Nanobody designs against a Meloidogyne peptidase M16 domain protein

The target was a peptidase M16 C-terminal domain-containing protein from Meloidogyne, the root-knot nematodes; the sequence used may be just one domain of it. The site combined helical surface with a short loop, where a small hydrophobic patch lay among lysines and arginines.

Target sequence: MYTGGEVRVEKDLSQVALGPTPFPNLAHLVVGFQGVGMLHEDFVPFCVLQTLMGGGGSFSAGGPGKGMFSQLYMDVLNKHYWIYNATAQYHSYTDCGLFCIKGSASPEYATKLTSILVNQMRFLSKGIIRKEDLARAKVQLKSQLLMHLEMKPVQFEDISKQMLVYGQRRTPEEHAEQIDRVEIDDIARIADTMLINRPSLVCYGDLRWMPTLDQVREMCDNDRK

Starting binder, a 125-residue nanobody (VHH): QVQLVESGGGSVQAGGSLRLSCAASGNTSSIQQMGWFRQGPGKEREGVASIFTVNGRAYYTDSVKGRFTISQDNAKNTIYLQMNSLKPEDTAMYFCAGGNGFTEFPEFLDDVDYWGRGTQVTVSS

Co-folded model of the target and the binder:
Amino acid sequence: MYTGGEVRVEKDLSQVALGPTPFPNLAHLVVGFQGVGMLHEDFVPFCVLQTLMGGGGSFSAGGPGKGMFSQLYMDVLNKHYWIYNATAQYHSYTDCGLFCIKGSASPEYATKLTSILVNQMRFLSKGIIRKEDLARAKVQLKSQLLMHLEMKPVQFEDISKQMLVYGQRRTPEEHAEQIDRVEIDDIARIADTMLINRPSLVCYGDLRWMPTLDQVREMCDNDRK
Amino acid sequence: QVQLVESGGGSVQAGGSLRLSCAASGNTSSIQQMGWFRQGPGKEREGVASIFTVNGRAYYTDSVKGRFTISQDNAKNTIYLQMNSLKPEDTAMYFCAGGNGFTEFPEFLDDVDYWGRGTQVTVSS
């Protein structure tokens, strides 16, 4: 059932085996925020934000381009052993977009996981951003664009390909210049806008300890600690 | 690898002032948030103030707002707590704390990575 911002799907995955051990019984959730479309002036800031937040799984291999120094890796995955993954994704279309933060954890931590993920967005909205992290995100995004240009014969569907195809066919140098112009205040402004707008919640797996949509909205709107 | 050293504690009459300092040494580039905690006799350790090193944004527990000010000198890797209008209730061991990430102020206690040894503040009536 869909209620204009919440989808819940209960699945018991504890009995499924895809290898020598069964799947853990996990809670999976996605917090979605309103983004912008590809033609919007904030399209490039959103792409930089997605790269800055980055993320991955607990056991992702390290190395350049894997998000190991991203905000979700350093401030979430490294600090909370019970979180299996935390990842930002930006889905942008011609006239609209959706910025998502995904996470998975042991079911009893589902509300805590959601709070931690929303708190990352709240820090961004307050300008609590390491200058080095923003600089690294810009370099990473530019490198991803260059790699896609070098791999033109191979088809992809990631955010960097979307920038090249739908961003008015700008030159690589024009894209790099747009990335370089992104400042901390741009990131803080778009994060604040996302928190003010109503979030969406998708829950999957073990739902016993999941937050309600109203609780997620409270996490976004009104935590003036 | 990171060492926090407090100074500036002591005894003072109610209404008086003290200024605490906490100098960080070692691998200080990893520290993203610093703060002051205190622990009174027979009480649990509680947060007093914190500061994010990246932009100096500061937070305070309600009981010290308007009386205490946290500040930083990033060139010296040092934070300060200016304590004015001191009350006997402020008597406690004050600890410097540092963290490698960003945490909302009330929850910072759970995410402290480095503790100082503490400095005693005593406020007599």

All structures and outcomes described here were computed from models of the binding interface, not measured. Numbering is sequential along each chain and follows no antibody scheme.

Initially, binder F52, V54 and F102 covered the patch formed by target F123 and I128, while binder E104 and D111 made salt bridges with target R122 and K79, respectively. Each design was made from, and compared with, the best one so far, called the reference.

1. In V54→P + D111→R, the old CDR2 valine had rested on target I128, and the CDR3 aspartate had paired with target K79. Incorporating both replacements was predicted to reduce affinity sharply. No reliable binding pose emerged. Arginine may have repelled K79, and proline may have distorted CDR2, but their effects could not be separated.

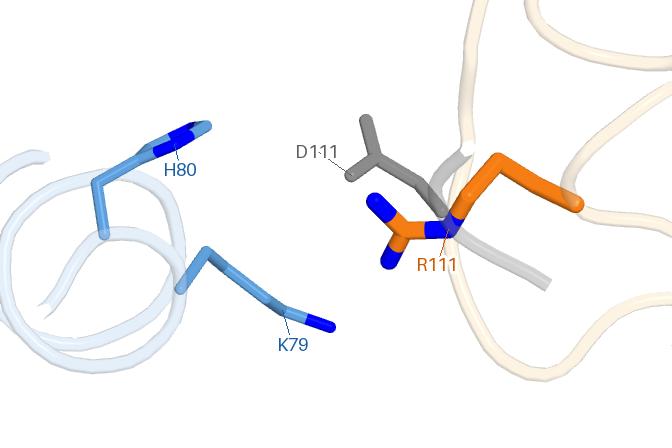
Binder D111→R near target K79 and H80, with the old side chain gray, the new one orange and target residues blue. Only one of the repeated predictions is pictured each time, with dashes for its possible hydrogen bonds; only those that persist from model to model count as bonds in the text.

2. S29→D changed a CDR1 serine that had no consistent contact with the target. The variant's predicted affinity was essentially maintained, and the reference stayed. The aspartate found no steady partner either, which probably explained why its charge made little difference.

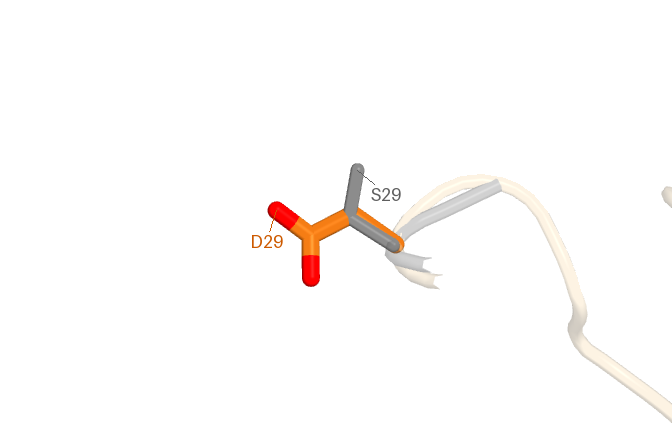
Binder S29→D, with the old binder laid onto the new pose and no target residue close enough to draw.

3. Q33→Y replaced a CDR1 glutamine that also lacked a stable target contact. In the model, it rendered the binder far less potent at binding than the reference. The complex could not be placed with confidence. Contacts did not explain this, although the bulky ring may have disturbed the binder's own loops.

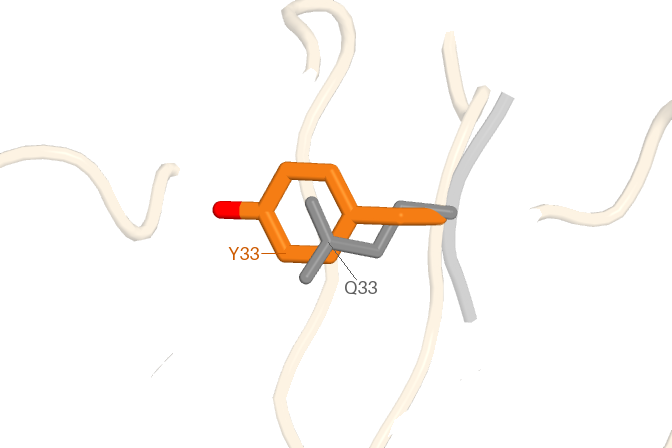
Binder Q33→Y, with no target residue near enough to show.

4. F102→L concerned a CDR3 ring that lay against target F123, I128 and R130. Relative to the reference, computed affinity was greatly lowered. The binding geometry became uncertain. Leucine is hydrophobic too, but presumably could not match the broad, flat face of phenylalanine.

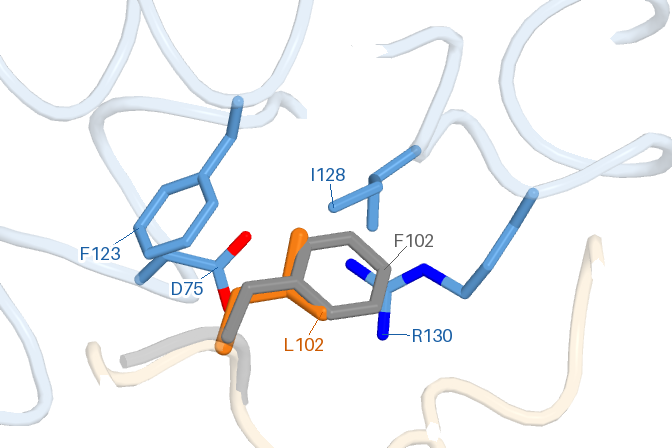
Binder F102→L beside target D75, F123, I128 and R130.

5. E104→D shortened a CDR3 side chain that had formed a salt bridge with target R122 and leaned on target F123. The binder bearing it outperformed the reference in the prediction and took its place. D104 kept the salt bridge but gave up the F123 contact. The shorter, less flexible acid may have held its charge in a more favorable position.

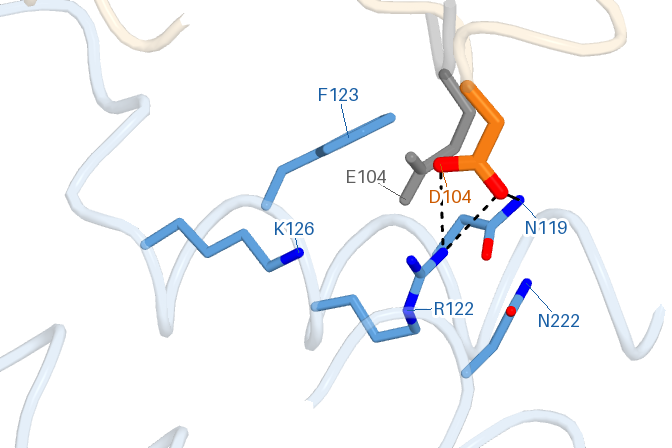
Binder E104→D among target N119, R122, F123, K126 and N222.

6. In N55→R + G101→P, the CDR2 asparagine had hydrogen-bonded to the backbone of target K126 and G127, and the CDR3 glycine had grazed target K79. Swapping in the pair was expected to leave a much weaker binder. No dependable complex was obtained. Arginine may have broken the backbone bonds while adding charge beside a basic surface, or proline may have strained CDR3.

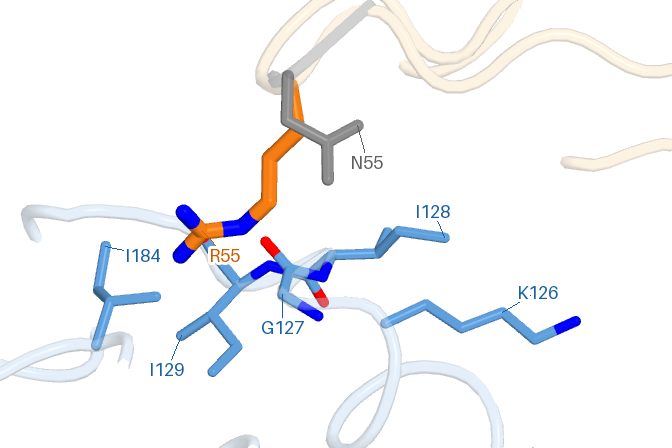
Binder N55→R near target K126, G127, I128 and I129, with the variant laid onto the earlier design's pose.

7. R57→K + D104→E replaced a CDR2 arginine lying against target K126 and the aspartate paired with target R122. Incorporating them was predicted to reduce affinity severely. The pose was unresolved. Since the starting design had bound in the model with E104, and differed from this one only at position 57, lysine appeared to be a poor substitute, perhaps because it lacks arginine's flat guanidinium group.

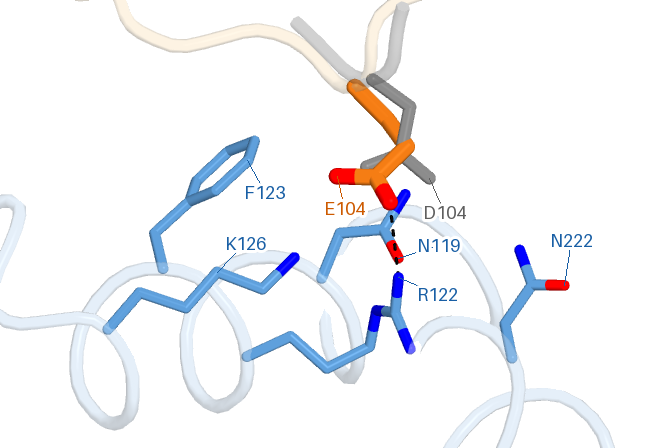
Binder D104→E with target N119, R122, F123, K126 and N222.

8. N55→Y + R57→E altered two CDR2 residues: the asparagine bonded to the backbone of target K126 and G127, and the arginine resting on K126. The variant's modelled affinity decreased steeply. No trustworthy contacts could be assigned. An acid near K126 might seem attractive, but lost backbone bonds, lost packing or tyrosine's bulk may have outweighed any benefit.

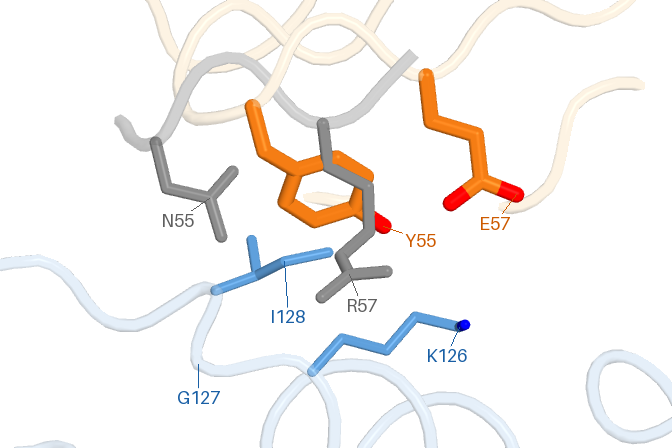
Binder N55→Y + R57→E beside target K126, G127 and I128.

9. In Y59→N + D104→Q, the CDR2 tyrosine had hydrogen-bonded to target K126 and pressed against target D223, while the aspartate had paired with target R122. Together they rendered the binder, by prediction, far less potent at binding. Its position on the target was uncertain. Neutral glutamine cannot form a salt bridge, and asparagine has less reach than tyrosine; either could have been responsible.

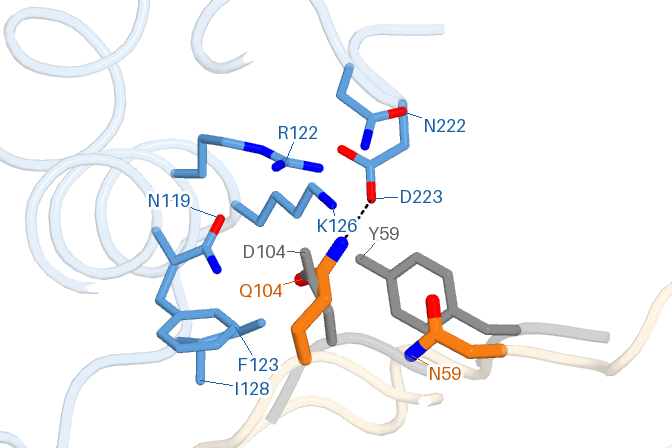
Binder Y59→N + D104→Q with target residues including R122, F123, K126 and D223.

10. V54→T + T103→L involved a valine packed against target I128 and R130 and a CDR3 threonine in light contact with target K79 and F123. Relative to the reference, predicted affinity was much lower. Modelling gave no convincing arrangement. Threonine may have put an unwelcome hydroxyl against I128, or leucine may have crowded the interface.

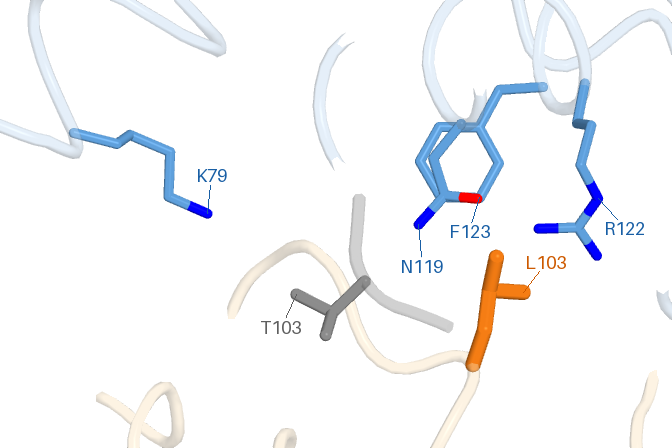
Binder T103→L near target K79, N119, R122 and F123, with the variant laid onto the earlier design's pose.

11. F102→L was made again, now alongside D104, removing the ring that touched target F123, I128 and R130. The binder bearing it underperformed the reference in the computation. L102 still met F123 and I128 but no longer reached R130, which also lost its hydrogen bond with binder Q32. New hydrogen bonds joined the binder's S29 backbone to target R130 and binder Q32 to target D75, and binder D113 formed a salt bridge with target K79. These apparently did not make up for the missing ring.

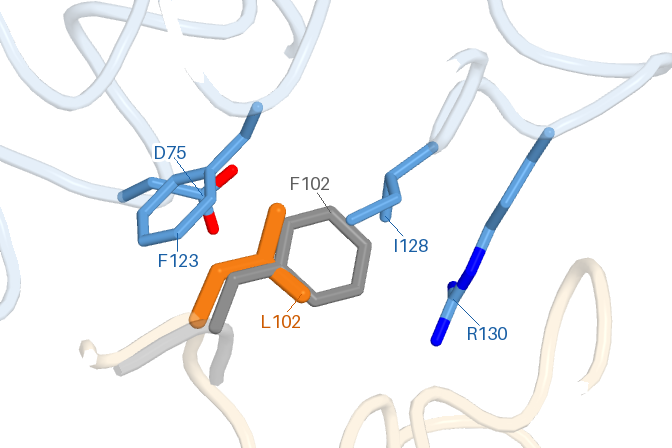
Binder F102→L with target D75, F123, I128 and R130.

12. F52→L + F102→L exchanged both rings covering target F123 and I128, the second of which also contacted target R130. Swapping in the leucines left a far weaker binder in the model. Unlike design 11, this one had no credible pose, suggesting that the CDR2 ring at 52 supplied packing of its own that leucine could not.

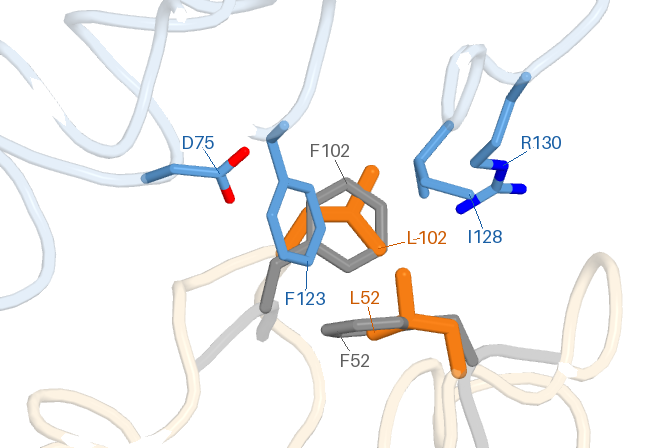
Binder F52→L + F102→L near target D75, F123, I128 and R130.

13. In Q32→D + V112→A, the CDR1 glutamine had hydrogen-bonded to and lain against target R130, whereas the CDR3 valine had no lasting target contact. Incorporating the pair was predicted to boost affinity, and this design became the reference. D32 formed a salt bridge with R130, A112 still had no steady partner, and the backbone of binder N100 gained a hydrogen bond to target K79. The charge pairing was a plausible cause, although neither replacement was tested alone.

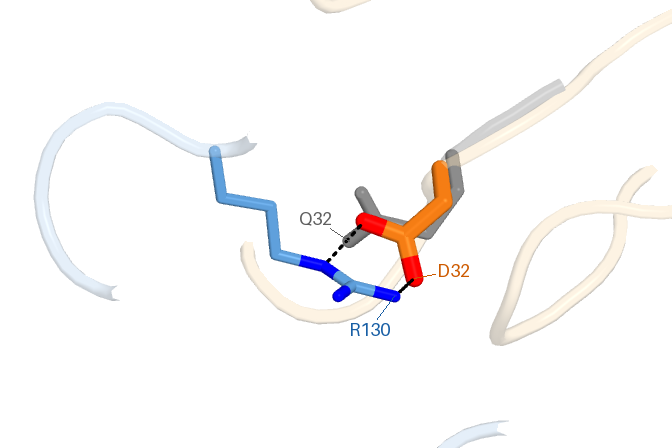
Binder Q32→D beside target R130.

14. G99→Y + F108→L changed two CDR3 residues, neither in regular contact with the target. The variant's computed affinity increased, and both replacements were carried forward. Y99 only brushed target K79, and L108 made no steady contact. Elsewhere, binder D104 gained a hydrogen bond to target N119, binder Y59 switched its hydrogen bond from target D223 to K126, and the positive charge of binder R57 no longer sat close to that of K126. The pair may therefore have acted indirectly, by adjusting how the loops were seated.

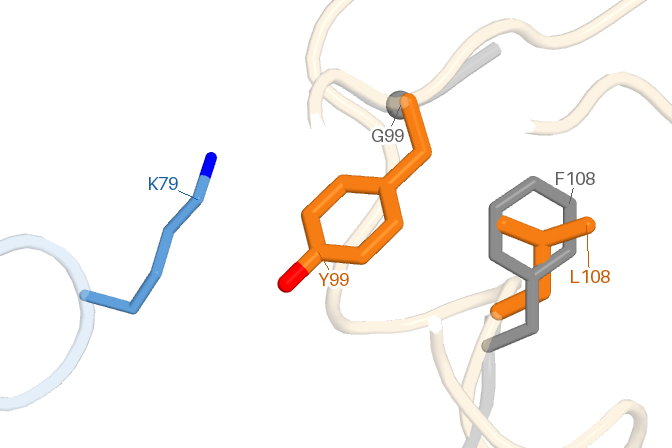
Binder G99→Y + F108→L with target K79.

15. T103→G removed a side chain that only skimmed target F123. It was predicted to render the binder less potent at binding than the reference, and was not kept. G103 still touched F123 lightly, but the hydrogen bonds from binder Y59 to target K126 and from binder D104 to target N119 disappeared, and the charge of binder R57 again approached K126. Glycine's flexibility may have loosened the arrangement supporting those bonds.

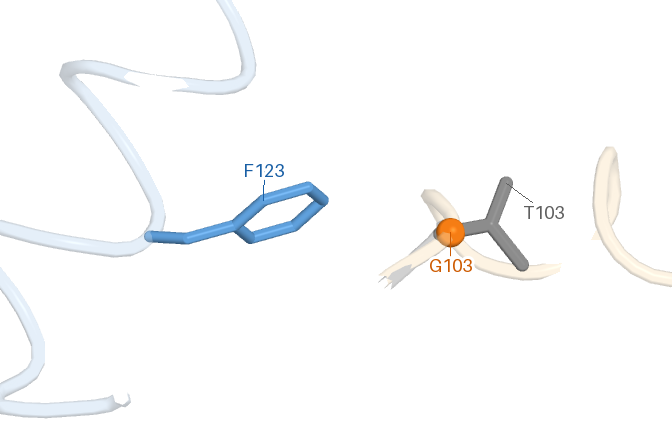
Binder T103→G beside target F123.

The best design overall was design 14, which carried Q32→D + G99→Y + E104→D + F108→L + V112→A. It was predicted to bind far better than the starting nanobody, with a confidently modelled interface.

Final sequence: QVQLVESGGGSVQAGGSLRLSCAASGNTSSIDQMGWFRQGPGKEREGVASIFTVNGRAYYTDSVKGRFTISQDNAKNTIYLQMNSLKPEDTAMYFCAGYNGFTDFPELLDDADYWGRGTQVTVSS

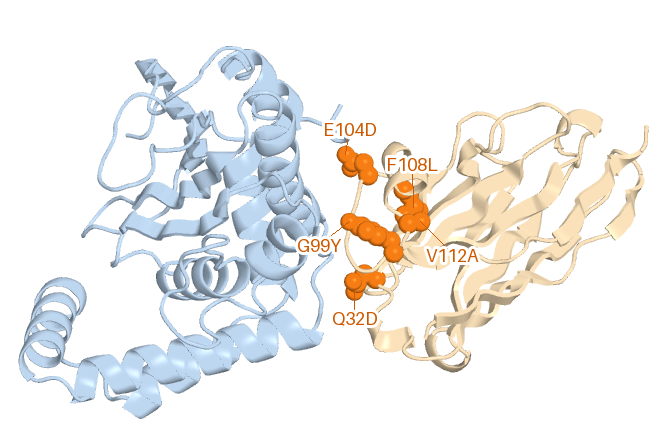
The whole final complex, with the target pale blue, the binder pale orange and side chains that differ from the start as orange spheres.

The predictions favored a binder with an aromatic center and well-placed acids around it. Binder F52 and F102 covered target F123 and I128, helped by the small hydrophobic V54 against I128 and R130. Aspartates at binder 32 and 104 paired with target R130 and R122, the latter aspartate also bonding to N119. In CDR2, the models favored keeping N55 for the target backbone at K126 and G127, with R57 and Y59 to engage K126. The backbone of binder N100 held target K79, and Y99, L108 and A112 were supported only as parts of paired replacements.

The predictions argued against trading either central ring for leucine, placing tyrosine at binder 33, or using lysine at 57 or glycine at 103. Combinations that put proline into the binding loops, replaced N55, or removed the negative charge at 104 or 111 also fared poorly, though individual blame was uncertain. Negative charge was not enough by itself at this basic site: acids were favored where they met a target arginine and left the central packing intact.